# Nanobody variants against Pseudomonas Immunity protein 50

The target is Immunity protein 50 from Pseudomonas: MKYWNELDGSTLLNKIFSKPIKIGKIALFSLRIENDQPSINLGFDIPEFPDILPEKWKNKGYNTCRIGITCNEISNLKIHNLPTHEIFALEIKNENTHFKLEAKSKSAIMTFSAKFVSLNGPSVYINGPDDYYF

The starting nanobody, numbered sequentially along its chain, is: QVQLQESGGGLVQPGGSLRLSCAASGFTKIFDVYSWVRQAPGEGREWVSSIRVAVDYPWYADSVKGRFTIARDNVKNTLYLLMDSLKSDDTAVYYCAKTTLTEAHRYYTYWGQGTQVTVSS

Structure prediction before any mutation:
Amino acid sequence: MKYWNELDGSTLLNKIFSKPIKIGKIALFSLRIENDQPSINLGFDIPEFPDILPEKWKNKGYNTCRIGITCNEISNLKIHNLPTHEIFALEIKNENTHFKLEAKSKSAIMTFSAKFVSLNGPSVYINGPDDYYF
Amino acid sequence: QVQLQESGGGLVQPGGSLRLSCAASGFTKIFDVYSWVRQAPGEGREWVSSIRVAVDYPWYADSVKGRFTIARDNVKNTLYLLMDSLKSDDTAVYYCAKTTLTEAHRYYTYWGQGTQVTVSS
Repeated sequence: MKYWNELDGSTLLNKIFSKPIKIGKIALFSLRIENDQPSINLGFDIPEFPDILPEKWKNKGYNTCRIGITCNEISNLKIHNLPTHEIFALEIKNENTHFKLEAKSKSAIMTFSAKFVSLNGPSVYINGPDDYYF
Repeated sequence: QVQLQESGGGLVQPGGSLRLSCAASGFTKIFDVYSWVRQAPGEGREWVSSIRVAVDYPWYADSVKGRFTIARDNVKNTLYLLMDSLKSDDTAVYYCAKTTLTEAHRYYTYWGQGTQVTVSS
């Protein structure tokens, strides 16, 4: 799987980006594991920023684009070190009946399988101290 | 430690042009955003323009769109603001800013000391 645009829930992503967005580097800020569903939710920033902005987002000084994925019916979860402090390379492989996911940094790796993967967002915001906001 | 140093400000007549420069120290990361922000006397700070490193895609406040151009020289690690068709309303101190992802996945903004732009006849 090459592009975020290939995931279910990518309708807004397709409207605000003129070109497909490759799955790759992420700045992970949220990892939520629901052991009883079972599910994994990832929240992260991507290096890309929308080039077809909705009117609400124009001229606000937004500097960061955020998306996420919801992974359902997960199995084979392996985590080596806590996945924080680093930029991760994310890979999603479609293996017909399920997806295999790998998030890897210099010091941490997380791998699991999921039957369903869906995209959350996108949204935009300003990263910085509070007095950066005008 | 990131350091930012603005230069190129000065006195200019309405309709004139200036190029501001911002020399940045340190390595540039894929998630970094560079910005120009201005502050007129007695007013709050006003965002002017930003550019993301990962995508060479600039964006601008409506008040400067079509007149100002933000650009970045990756080799020199230098940010520029090309200001054309200057108006008296553009008179302000112009700050360079770098927003970068730090430890614990928090963005932090480093600021320069500013350069004065004065537009008057």

All structures and binding outcomes here are predictions from a modelled interface, not measurements.

1. Our model suggests that F31Y in CDR1, with S50L and R52Y in CDR2, hinders recognition of the target. The substitutions add a hydroxyl to a ring, make a small polar side chain larger and hydrophobic, and remove a positive charge. Neither the start nor the variant can be placed reliably on the target, so contacts offer no explanation. The start remains the incumbent.

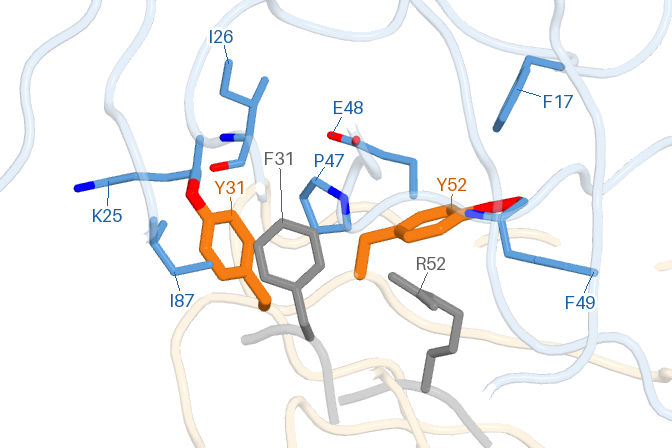
F31Y and R52Y near target Lys25, Pro47 and Phe49, with old side chains in gray, new ones in orange and target residues in blue. Here and below, any dashes link polar atoms that lie close in one sampled model; only those that persist from model to model count as bonds in the text.

2. The variant with R52L in CDR2 and L101V and Y107L in CDR3 probably binds the target worse. A charged side chain and an aromatic one both become leucine, while binder Leu101 is shortened. The binding mode is still uncertain, so the loss cannot be traced to any contact. The incumbent stays.

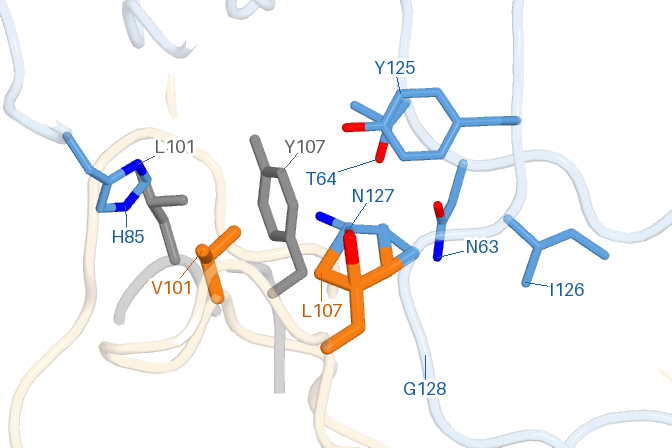
Y107L and L101V, with target Asn63, Thr64, His85 and Asn127.

3. The binder with Y57R in CDR2 and H105R and Y107L in CDR3 is expected to bind less avidly than the incumbent. It gives up three rings and gains two positive charges, but again there is no dependable complex to interpret. None of these substitutions is kept.

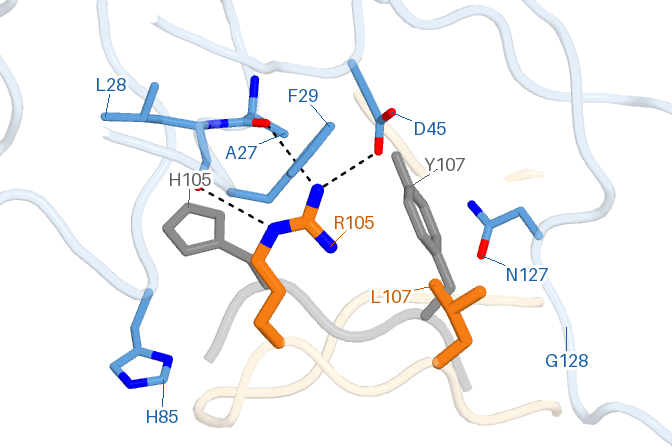
H105R and Y107L, with target Ala27, Asp45, His85 and Asn127.

4. The mutant with W59N in CDR2 and L101M and A104Y in CDR3 looks like an improvement in the model. A defined binding mode now appears: binder Asn59 hydrogen-bonds to the backbone of target Pro50, Met101 rests against target Ala27, and Tyr104 lies against target His85. Tyrosine offers a histidine much more surface than alanine does, which may help, but the three effects cannot be separated. This variant becomes the incumbent.

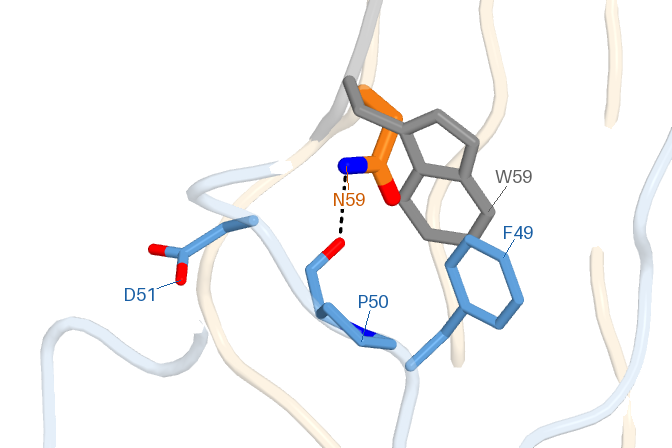
W59N, with the old binder laid onto the new pose, beside target Phe49, Pro50 and Asp51.

5. Combining N59W, M101L and H105G is predicted to strengthen binding. The restored Trp59 trades asparagine's bond to target Pro50 for one to the backbone of target Tyr62, and its broad ring meets target Phe49 and Asn63. The restored Leu101 sits against target Ile87 instead of Ala27, a suitable hydrophobic pairing. Binder His105 had contacted target Ala27 and Leu28 and made a backbone hydrogen bond to target Asn127, whereas Gly105 only grazes target His85. Elsewhere, binder Val33 reaches target Asn63, framework Trp47 reaches target Asn59, and binder Arg52 bonds to the backbone of target Pro47. Glycine may let CDR3 settle differently, though it is not tested alone. The new incumbent differs from the start only by A104Y and H105G.

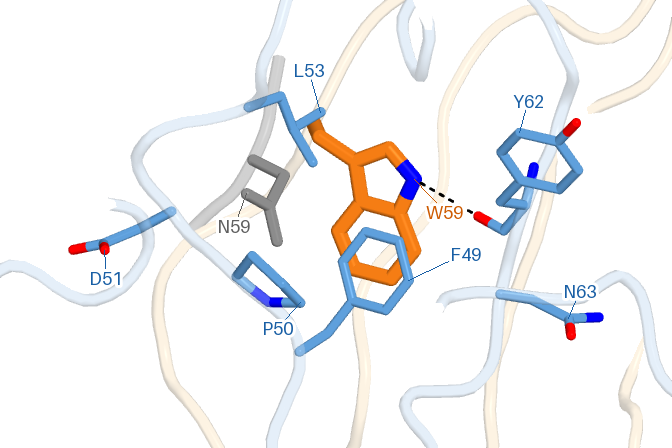
N59W, with target Phe49, Pro50, Tyr62 and Asn63.

6. Our model suggests that A54G in CDR2, with E103S and Y104G in CDR3, severely hinders recognition. In the incumbent, Ala54 touches target Pro47, Glu103 brushes target His85, and Tyr104 bonds to that histidine through its backbone. The variant has no reliable placement. Glycine could still make a backbone bond, so added loop flexibility is one possible cause. The incumbent stands.

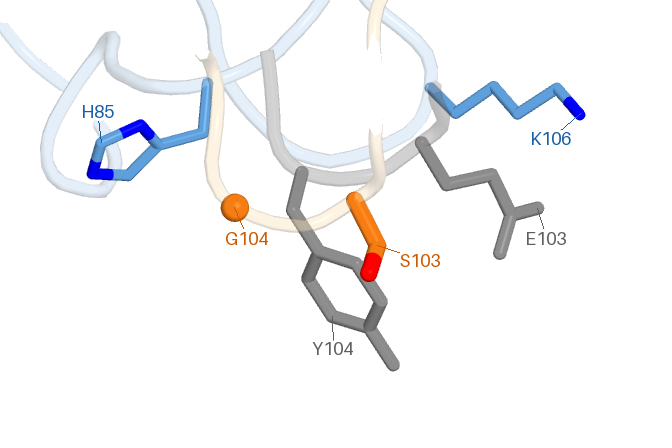
Y104G and E103S, with target His85 and Lys106.

7. The variant with I30T and F31Y in CDR1 and Y57A in CDR2 probably binds far worse. Binder Phe31 had nestled among target Lys25, Ile26, Ala27, Asp45, Ile46, Pro47 and Ile87, with binder Ile30 against the same proline. Binder Tyr57 had bonded to the backbone of target Phe49 and leaned on that residue and target Asp51. The variant no longer docks convincingly. New hydroxyls may suit the largely hydrophobic CDR1 site poorly, but losing the Tyr57 ring could matter as much. All three substitutions are dropped.

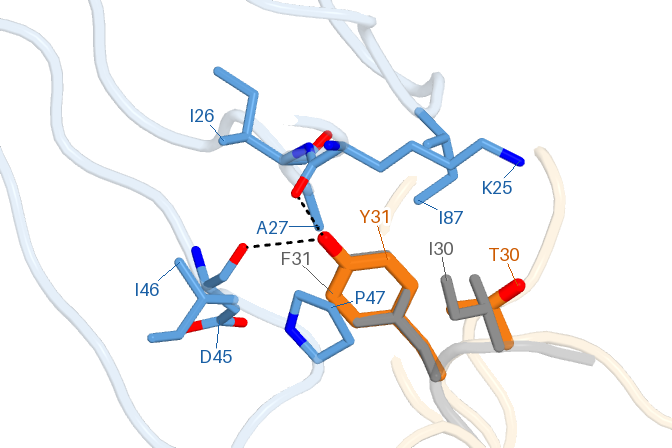
F31Y and I30T, with target Ile26, Ala27, Ile46, Pro47 and Ile87.

8. The binder with Y57L, Y104R and Y107F is expected to bind much less avidly than the incumbent. In CDR2, Leu57 keeps contact with target Asp51 but loses target Phe49. In CDR3, Arg104 only skims target His85, without the earlier backbone bond. Binder Phe107 still lies against target Asn127 but lacks the hydroxyl that bonded to target Asp45. The three lost hydrogen bonds plausibly outweigh a new contact between binder Thr99 and target Asn127. The incumbent is unchanged.

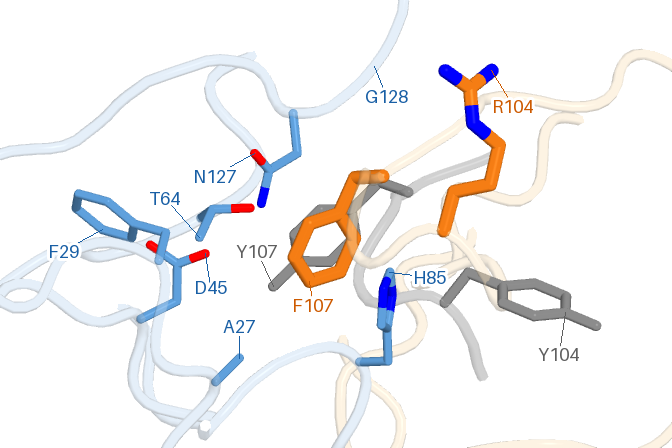
Y107F and Y104R, with target Asp45, His85 and Asn127.

9. The CDR2 mutant with A54F, Y57M and W59Y looks like a large step backward in the model. Binder Phe54 reaches target Glu48 as well as Pro47, but Met57 keeps only target Asp51. Binder Tyr59 preserves the contact with target Phe49 and the bond to target Tyr62, yet loses target Asn63. Binder Ile30 and Arg52 also lose their packing against target Pro47, and Phe31 loses target Lys25, perhaps because bulk at position 54 displaces its neighbours. The variant is set aside.

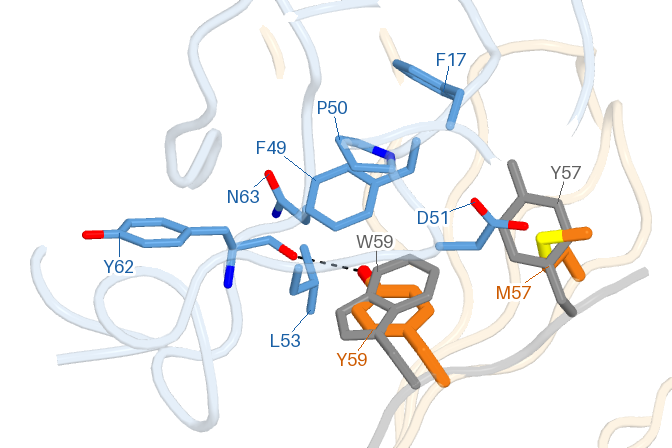
W59Y and Y57M, with target Phe49, Asp51, Tyr62 and Asn63.

10. Y107Q alone is predicted to weaken binding greatly. This CDR3 tyrosine had hydrogen-bonded to target Asp45 while resting on target Asn127, and with glutamine no trustworthy complex emerges. Glutamine can form hydrogen bonds, but it is shorter and more flexible. Since the variants carrying leucine or phenylalanine here also fare worse, the site seems to need both ring and hydroxyl. Tyr107 stays.

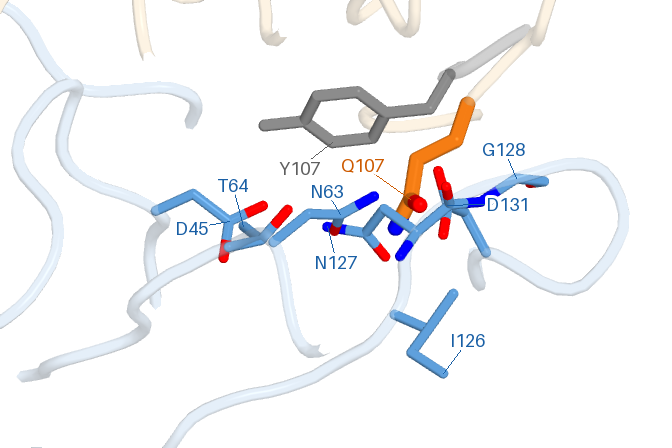
Y107Q, with the variant laid onto the earlier design's pose, near target Asp45, Thr64 and Asn127.

11. Our model suggests that Y108E in CDR3 enhances recognition of the target. Binder Tyr108 had no consistent contact, and Glu108 only just reaches target Pro129. Binder Arg52 gains a hydrogen bond to target Thr64 but loses its packing against target Pro47, and binder Tyr57 loses its packing against target Phe49. Both keep their bonds to the target backbone. The contacts do not clearly explain the gain, which may be indirect. Y108E joins the incumbent.

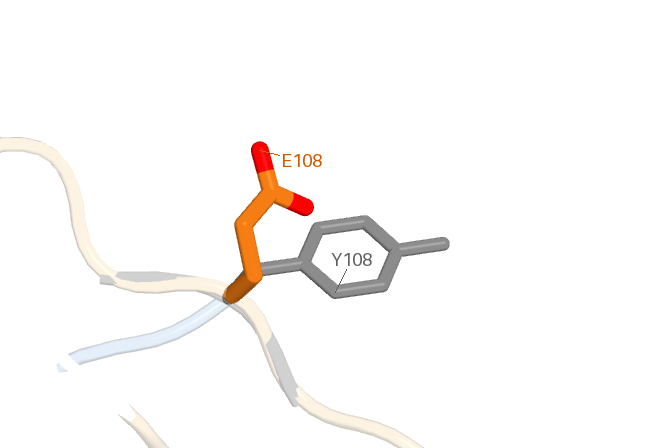
Y108E, with no target residue close enough to be drawn.

12. The variant with V33P, V55A and T109V, one in each CDR, probably binds far worse. Binder Val33, Val55 and Thr109 had touched target Asn63, Glu48 and Pro129 respectively, and the variant's position on the target is unresolved. Proline constrains the backbone, alanine offers less surface, and valine lacks threonine's hydroxyl. Any of these could contribute, and none is carried forward.

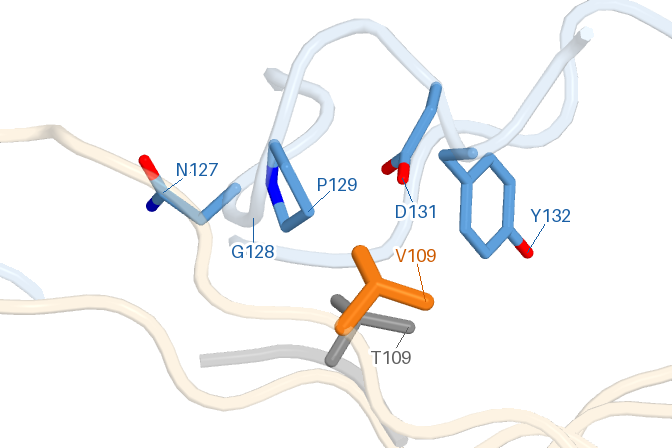
T109V, with the variant laid onto the earlier design's pose, near target Asn127, Pro129 and Tyr132.

13. The binder with Y57Q in CDR2 is expected to bind much less avidly than the incumbent. Yet Gln57 keeps the bond to the backbone of target Phe49 and the contact with target Asp51, and even adds packing against that phenylalanine. Binder Ile30 gains target Lys25, while Arg52 regains packing against target Pro47 and loses its bond to target Thr64. These shifts hardly explain so large a drop. Every variant replacing Tyr57 fares worse, suggesting that its rigid ring matters beyond the hydrogen bond. Tyr57 is retained.

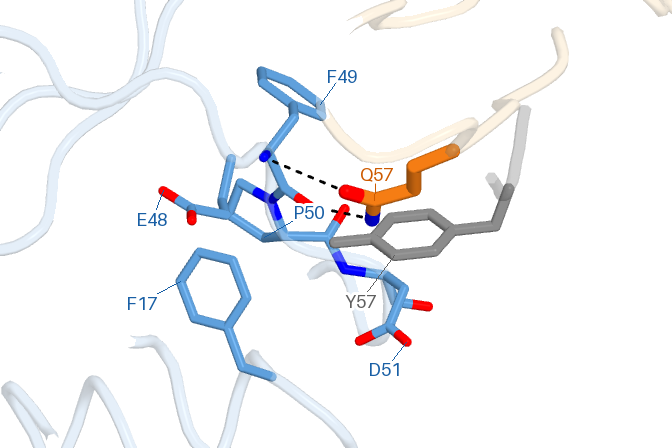
Y57Q, with target Glu48, Phe49, Pro50 and Asp51.

14. The A54W mutant looks like a major setback in predicted binding. In CDR2, Ala54 had fitted against target Pro47, whereas tryptophan finds no lasting partner. Target Lys25 contacts binder Ile30 instead of Phe31, framework Val37 and Trp47 meet target Tyr132, and binder Arg52 loses its bond to target Thr64. The large ring may not fit where the methyl group did, shifting the whole binder. The incumbent keeps Ala54.

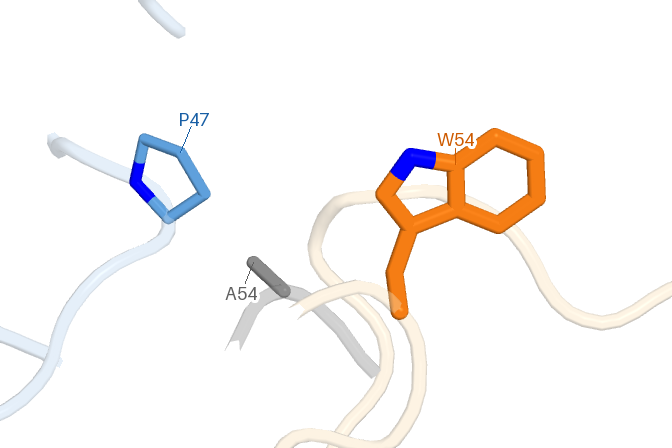
A54W, with target Pro47.

15. R52T in CDR2, with E108I and T109L in CDR3, is predicted to weaken binding. Binder Arg52 had hydrogen-bonded to target Thr64 and the backbones of target Pro47 and Asn63, while the much shorter threonine merely brushes target Pro47 and Phe49. Binder Ile108 makes no stable contact, Val33 loses target Asn63, and Tyr57 loses its bond to target Phe49. In return, binder Leu109 touches target Tyr132 as well as Pro129, and Thr99 bonds to target Asn127. The lost CDR2 bonds likely outweigh these gains, and the incumbent stands.

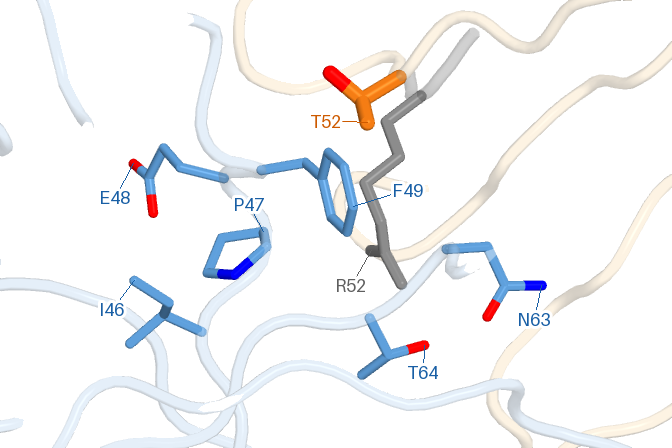
R52T, with target Pro47, Phe49, Asn63 and Thr64.

The best design overall is variant 11, which carries A104Y, H105G and Y108E. It is predicted to bind far better than the start, with moderate confidence in its interface. Its sequence is: QVQLQESGGGLVQPGGSLRLSCAASGFTKIFDVYSWVRQAPGEGREWVSSIRVAVDYPWYADSVKGRFTIARDNVKNTLYLLMDSLKSDDTAVYYCAKTTLTEYGRYETYWGQGTQVTVSS

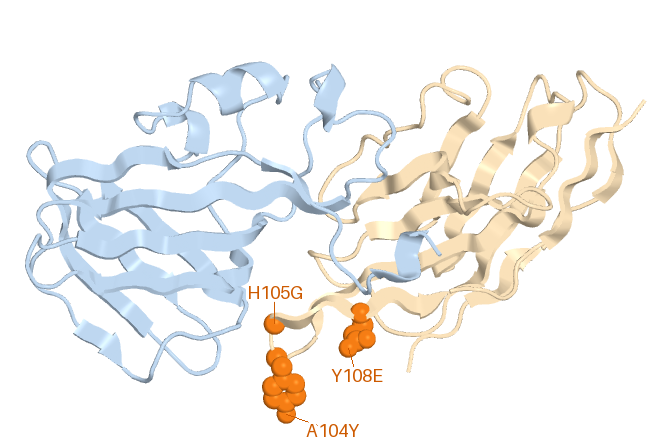
The whole final complex, with the target in pale blue, the binder in pale orange and side chains that differ from the start as orange spheres.

Against this target, the predictions favor aromatic side chains in all three CDRs. Single substitutions give the clearest support for binder Tyr107, whose hydroxyl reaches target Asp45, for Tyr57 beside target Phe49 and Asp51, and for a small Ala54 against target Pro47. Contacts and combined substitutions also point to binder Phe31 in the hydrophobic site around target Ile26, Ile46 and Ile87, and to Trp59 across target Phe49, Tyr62 and Asn63. They likewise favor a long hydrogen-bond donor, binder Arg52, reaching target Pro47, Asn63 and Thr64.

In CDR3, the predictions favor Leu101 against target Ile87, Tyr104 with Gly105 near target His85, and glutamate over tyrosine at the peripheral position 108. They disfavor bulk at binder position 54, the tested replacements of Tyr57 and Tyr107 and, less certainly, shortening Arg52. Extra contacts elsewhere do not appear to make up for these changes.